Designing a minibinder against a phage tail assembly chaperone

The target was a phage tail assembly chaperone protein from Cohaesibacter, or possibly one domain of it. Its site was a mostly helical surface that combined exposed arginines, a polar loop and a small nonpolar patch.

Target sequence: MTLHDKLLRVANSYSEIVSRRLSAVSRQFFNDGQKLLAIEHGATLTCIRYEQAMRDFALNWPEGSEWPSDVDWPSDVPRQSVAKEPA

Starting binder, 94 residues: SLYEKEVEEYSKDELRRLIRKRGKDALDEIMDISLIVLGVRASPEANEIINKAFDSEDIDEMVSLMIKAMIVQPDLFEAFKIYVKKVEEEEKNQ

The predicted pose of the binder on its target:
């Protein structure tokens, strides 16, 4: 998977978990409600920007929710427990 | 200008109604239409204004800011007009 594909996987998973439109997630993480939709339609970011976005998603990942299993957790972010524990 | 007055007169009451009914999802839909239907990205200036509208808790302030964004970037006014027609069709079919 490219960085582009990994970012979109994580962003869409977050969108589902928090039940917000992708544009709302885009505004939260990029300060631009059109960014993620533009990326879906072929826009690019620098590798540095993609990696920063992945860190931001990891730092804000909802507690108790699974991170996509096919995308590595960012190495420079403290790992939260990937928990499916009951409340 | 005449354009600014046109945007205000057309948009003020409709934006207020749509935001009361749909919350900030109305703003998101306008921005989705601008990109997906019209192929238009908000300029940096318009994006800053739109972000302030999303950060606001005051509907009248949100309306004023969105009108300002549509004045700065006319393509966003076109997206808004498309959104209004879309919602009108949805309401007729319900």
């Amino acid at each position: 998977m490219t960085l582009h594909d990994k970012l979109l996987r994580v962003a869409n998973s977050y969108s589902e978990i928090v039940s917000r439109r992708l544009s709302a997630v885009s505004r939260q993480f990029f300060n631009d409600g059109q960014k993620l939709l533009a990326i879906e339609h072929g826009a690019t970011l620098t590798c540095i920007r993609y990696e920063q976005a992945m860190r931001d998603f990891a730092l804000n990942w909802p507690e108790g929710s699974e991170w996509p299993s096919d995308v590595d957790w960012p190495s420079d972010v403290p790992r939260q427990s990937v928990a499916k524990e009951p409340a | 200008s005449l354009y600014e007055k046109e945007v205000e007169e057309y948009s003020k009451d409709e934006l207020r109604r749509l935001i009361r009914k749909r919350g900030k999802d109305a703003l998101d839909e306008i921005m989705d239409i601008s990109l997906i239907v019209l192929g238009v990205r908000a300029s940096p200036e318009a994006n800053e204004i739109i972000n302030k509208a999303f950060d606001s808790e005051d509907i009248d302030e949100m309306v004023s800011l969105m009108i300002k964004a549509m004045i700065v970037q006319p393509d966003l006014f076109e997206a808004f007009k498309i959104y209004v027609k879309k919602v009108e069709e949805e309401e007729k079919n319900q």

On the target, R21, S23, A24 and R27 lay on one side of the loop formed by N31, D32 and G33. A helix carrying Q34, K35, L37, A38 and H41 followed it. All structures and binding outcomes here came from computation, and nothing was measured. Each candidate was made from the best design so far, called the parent, and compared with it. Changes always refer to the binder.

The first candidate carried L35A, in helix 2, where the leucine had packed against target Q34, L37 and A38. It was predicted to bind worse. Alanine reached only Q34, so it was probably too small to cover the nonpolar patch.

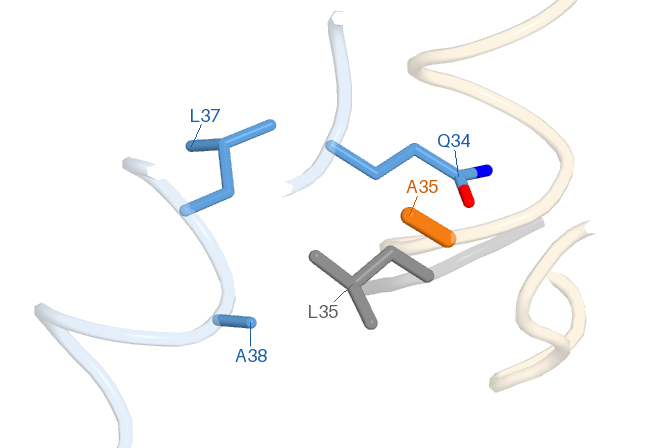
L35A beside target Q34, L37 and A38, with the old side chain gray, the new one orange and target residues blue. These views use one predicted model apiece and draw its polar contacts as dashes; a bond that most other predictions lack is treated as absent in the text.

Next came I33M, S34M and N47D. I33 had no steady contact, S34 hydrogen-bonded to target Q34, and N47, in helix 3, bonded to the backbone of target N31. Predicted binding was greatly reduced, and no reliable complex emerged. Aspartate cannot donate a hydrogen bond as asparagine does and may have been repelled by target D32, but either methionine could also have contributed.

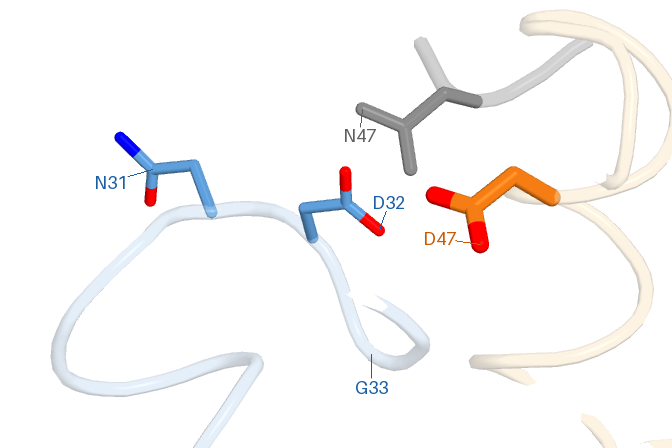
N47D near target N31, D32 and G33.

I36L and F54H altered residues that rested on target H41 and R27, respectively. This candidate ranked higher and became the parent. Leucine kept the H41 contact, while histidine both packed on R27 and hydrogen-bonded to it. A ring with a polar atom plausibly suited the arginine, although the two changes were not separated here.

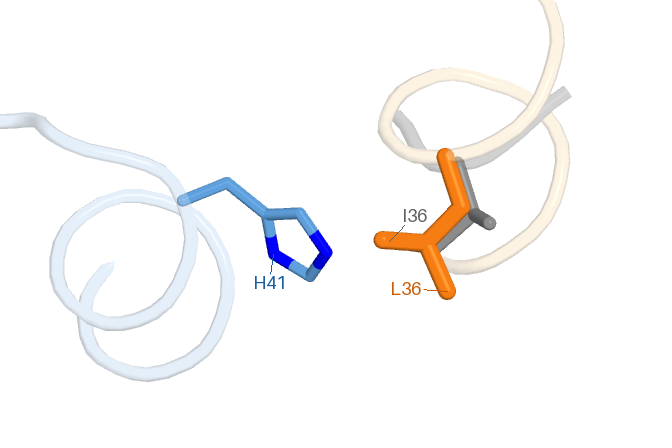
I36L next to target H41.

E29G, M31F and L36Q all fell in helix 2. E29 had formed a salt bridge with target R21, M31 had packed on and backbone-bonded to target Q34, and L36 had touched target H41. The candidate was predicted to bind much worse. Phenylalanine kept the Q34 contacts and added G33, but glycine only grazed R21 and glutamine only grazed L37. The lost charge pair, the lost packing and glycine's tendency to weaken helices were all possible causes.

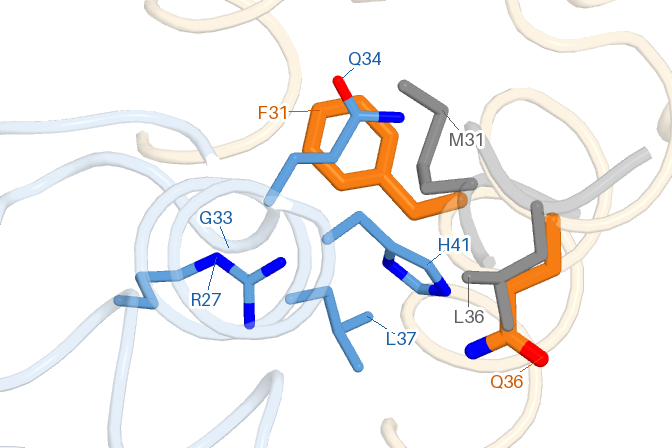
M31F and L36Q with target R27, G33, Q34, L37 and H41.

Another candidate combined L35Y, V40N and A46V. L35 covered target Q34, L37 and A38, the backbone of loop residue V40 bonded to Q34, and A46 had no steady contact. Predicted binding was improved, and all three changes were carried forward. Tyrosine covered the same patch and extended to H41, while N40 scarcely met Q34 and V46 stayed clear of the target. The broader ring was a plausible but untested explanation.

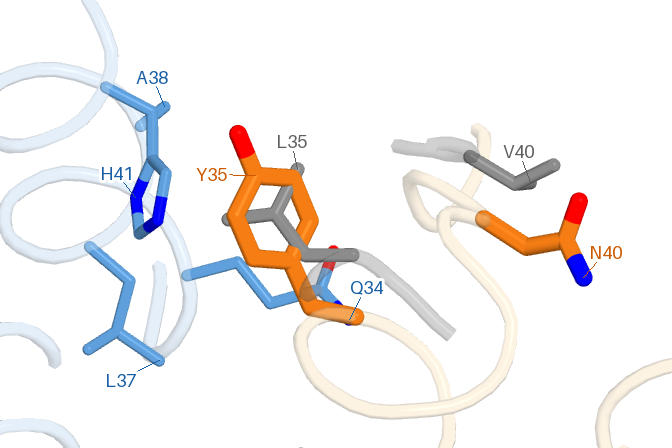
L35Y and V40N beside target Q34, L37, A38 and H41.

S64R changed a helix 4 residue with no lasting target contact. It was predicted to be neutral and was not kept. The arginine made no contact either, as expected for a position away from the site.

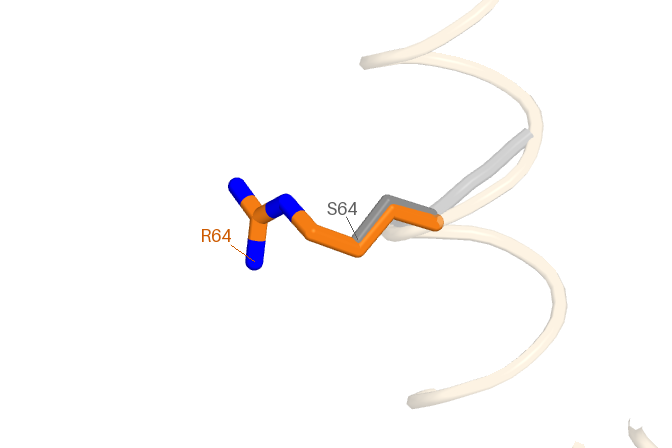
S64R, with no target residue near enough to draw.

L36I restored the original residue at a position that now packed on target L37. The candidate ranked lower. Isoleucine still touched L37, and binder R41 even gained a hydrogen bond to target Q34, so the contacts did not explain the loss. Isoleucine branches closer to the backbone and may have fitted the helix less comfortably.

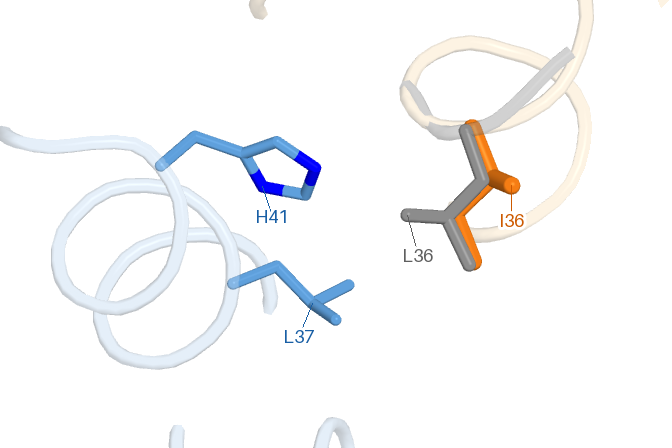
L36I near target L37 and H41.

D75K reversed a charge in helix 5, where the aspartate had no steady target contact. It was predicted to be beneficial and gave the new parent. Lysine also stayed off the target, though the backbone of binder N40 and the neighboring R41 gained hydrogen bonds to target Q34. Any effect was presumably indirect, and the R41 bond had also appeared with L36I, so it was no explanation by itself.

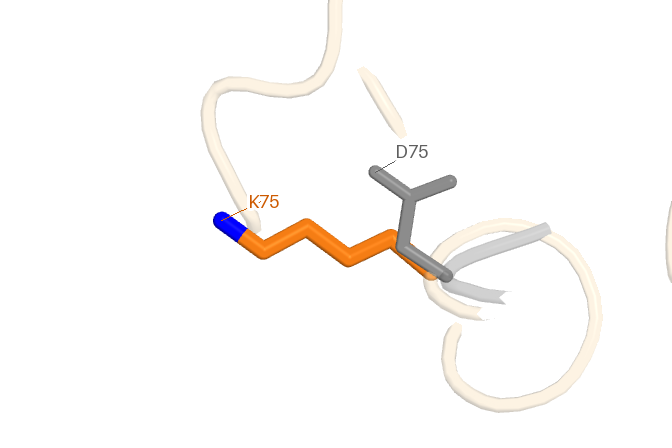
D75K, with no target residue close enough to show.

Of the residues replaced in E9K, I33V and Y35P, only Y35 had engaged the target, at Q34, L37 and A38. The candidate ranked far lower. Proline lost A38, and the bonds from binder N40 and R41 to Q34 disappeared. Since proline disrupts helices, it was the likeliest cause, though it was not tested alone.

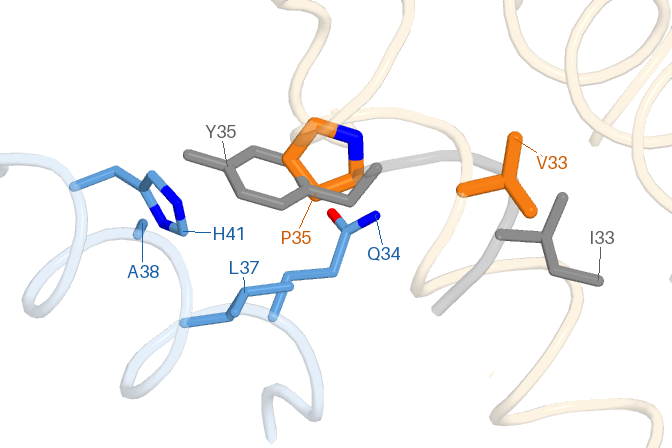
Y35P and I33V with target Q34, L37, A38 and H41.

R16K, S34E and A42L were tried together. In this parent R16 and S34 had no steady contact, while the backbone of A42 bonded to target Q34. Predicted binding was sharply reduced. Leucine kept that bond and added packing, glutamate brushed Q34, and binder N40 lost its bond there. Larger side chains may have crowded the glutamine.

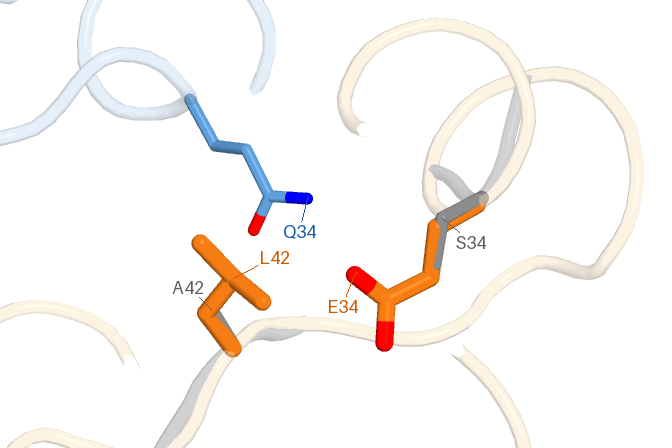
A42L and S34E around target Q34.

D28E, I33M and H54F came next. D28 had packed on target R21 and paired with R27, I33 had no steady contact, and H54 had packed on and hydrogen-bonded to R27. This set was predicted to be deleterious. Glutamate kept the salt bridge and also reached S23 and A24, and methionine made no contact. Phenylalanine lost the hydrogen bond, which fitted a preference for histidine without proving it.

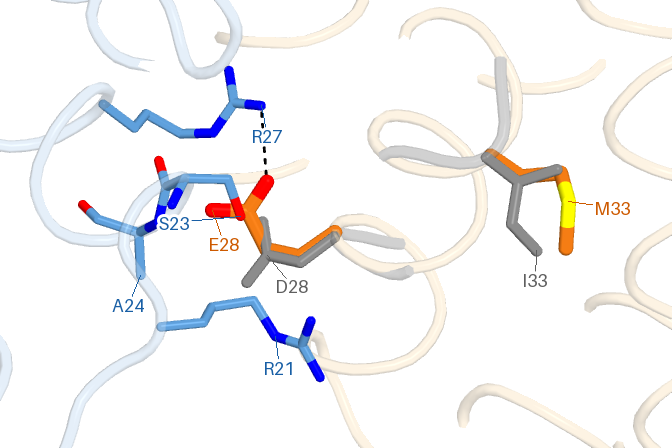
D28E and I33M near target R21, S23, A24 and R27.

D25Q, D32N and N47F followed. Both binder aspartates had formed salt bridges with target R21, and D32 also bonded to S23. N47 had bonded to the target N31 backbone and packed on target D32. The candidate was predicted to bind far worse, and its placement on the target was uncertain. Neutralizing the acids and pushing a bulky ring toward the polar loop could each have been responsible.

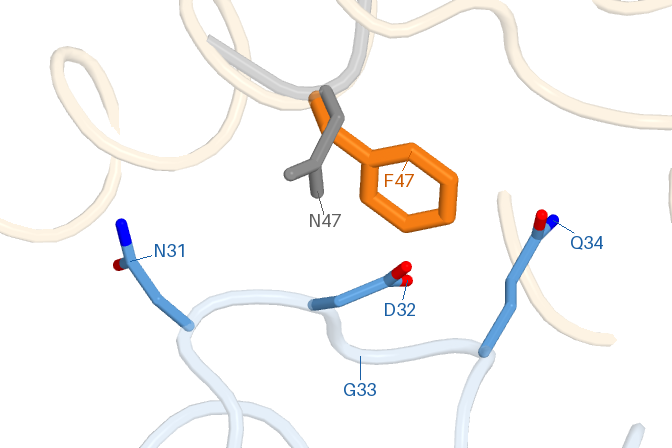
N47F, overlaid on the parent's pose, with target N31, D32, G33 and Q34.

E29D shortened an acid that both packed on target R21 and formed a salt bridge with it. Predicted binding was essentially unchanged, and the parent stayed. Aspartate gave up the packing but kept the salt bridge, suggesting that charge mattered more than length here.

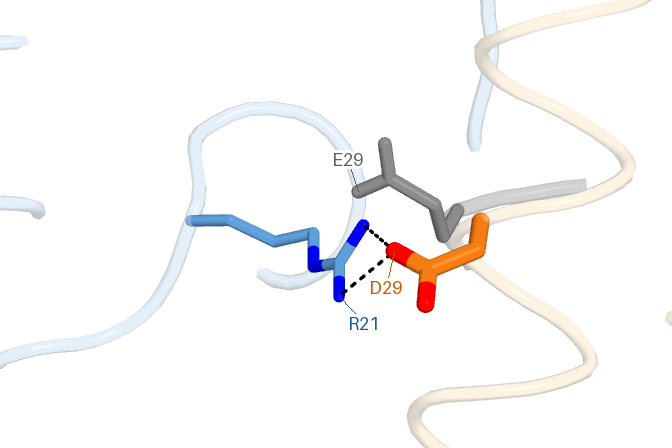
E29D beside target R21.

Y35P and A42L replaced the ring lying on target Q34, L37 and A38 and the alanine whose backbone bonded to Q34. The pair ranked much lower, with no dependable binding arrangement. Both had appeared in earlier poor candidates, and helix distortion or loop crowding could have accounted for the result.

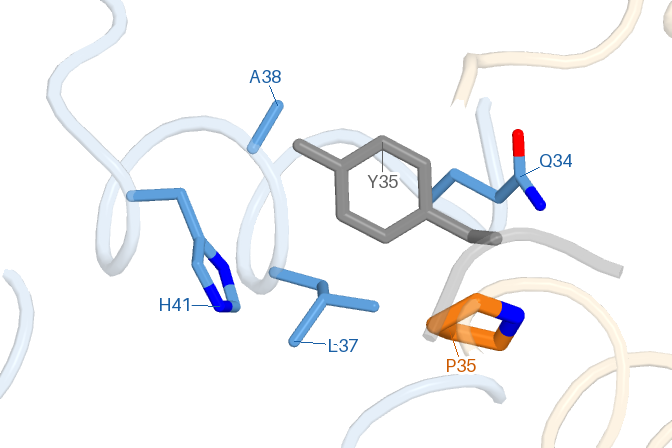
Y35P with target Q34, L37, A38 and H41.

R41M changed a loop arginine that paired with target D32, packed on and hydrogen-bonded to Q34, and sat near the like-charged K35. It was predicted to bind worse. Methionine made only a glancing contact with Q34, and binder M31 lost its backbone bond there. The arginine's polar contacts apparently outweighed any repulsion from K35.

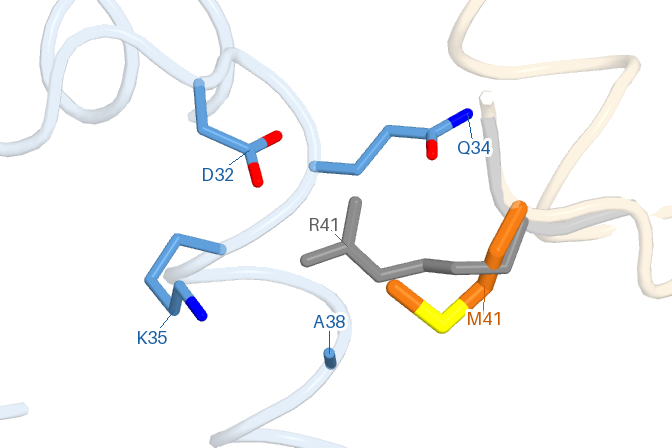
R41M among target D32, Q34, K35 and A38.

D28R, Y35I and L36S replaced the acid facing target R21 and R27, the ring over Q34, L37 and A38, and the leucine on L37. Predicted binding was severely reduced, and the complex could not be modelled with confidence. The candidate set a positive charge against arginines while shrinking the nonpolar cover, and either might have sufficed.

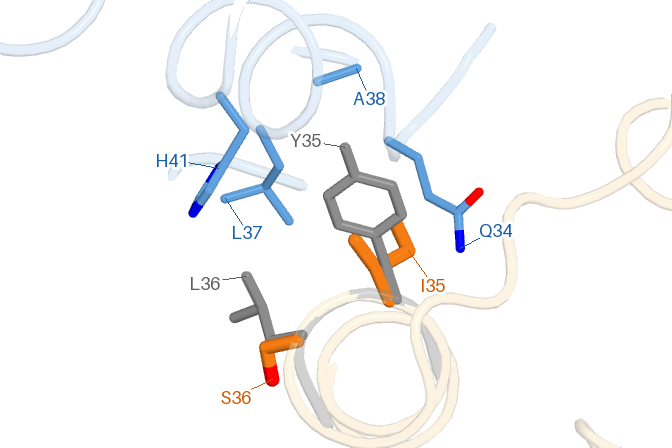
Y35I and L36S, superimposed on the parent's pose, near target Q34, L37, A38 and H41.

S34E and S64R altered two serines without steady target contacts. The candidate ranked lower. Glutamate hydrogen-bonded to target Q34, but binder N40 and R41 lost their bonds to it, and R64 made no contact. Because S64R had been neutral in an earlier parent, S34E was the probable cause, perhaps by disturbing the arrangement around Q34.

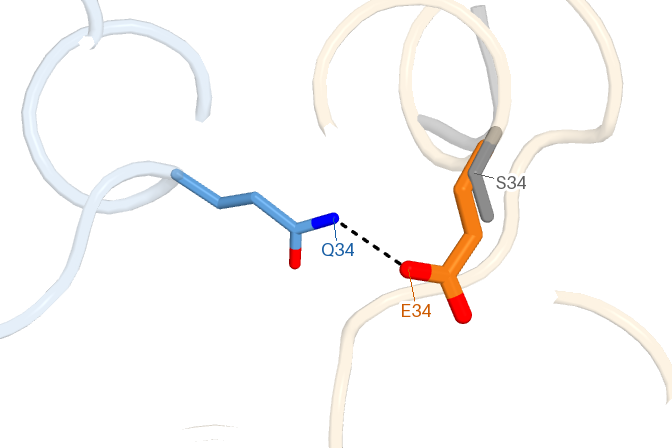
S34E next to target Q34.

The best design was the D75K candidate, carrying L35Y, I36L, V40N, A46V, F54H and D75K. It had a confidently modelled interface and was predicted to bind far better than the start.

Final binder: SLYEKEVEEYSKDELRRLIRKRGKDALDEIMDISYLVLGNRASPEVNEIINKAHDSEDIDEMVSLMIKAMIVQPKLFEAFKIYVKKVEEEEKNQ

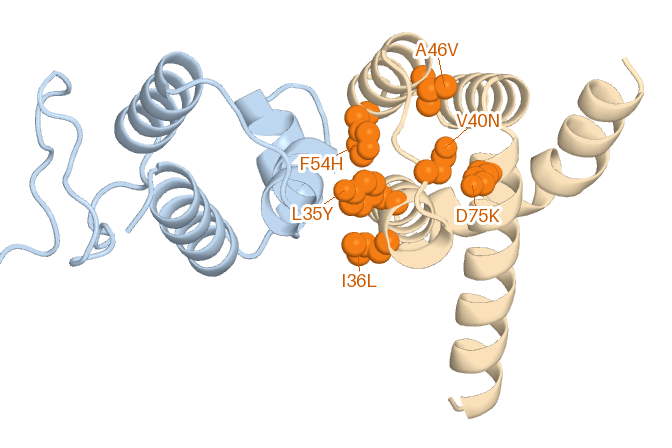
The final complex, with the target pale blue, the binder pale orange and side chains that differ from the start as orange spheres.

The predictions favored acids at binder positions 25, 28, 29 and 32 facing target R21 and R27, with either acid acceptable at 29, and histidine at 54 against R27. Over target L37 and A38, they favored a large side chain such as tyrosine at 35, with leucine beside it at 36. Binder N47 and N51 supplied hydrogen bonds to the target N31 backbone, R41 paired with target D32, and R41 and the backbones of 31, 40 and 42 held Q34. Lysine at 75 was favored for unclear reasons.

The predictions argued against alanine at 35, isoleucine at 36 and methionine at 41. Less directly, because these changes came in groups, they disfavored removing acids near the arginines, proline at 35, replacing N47, and larger side chains at 34 or 42 beside target Q34.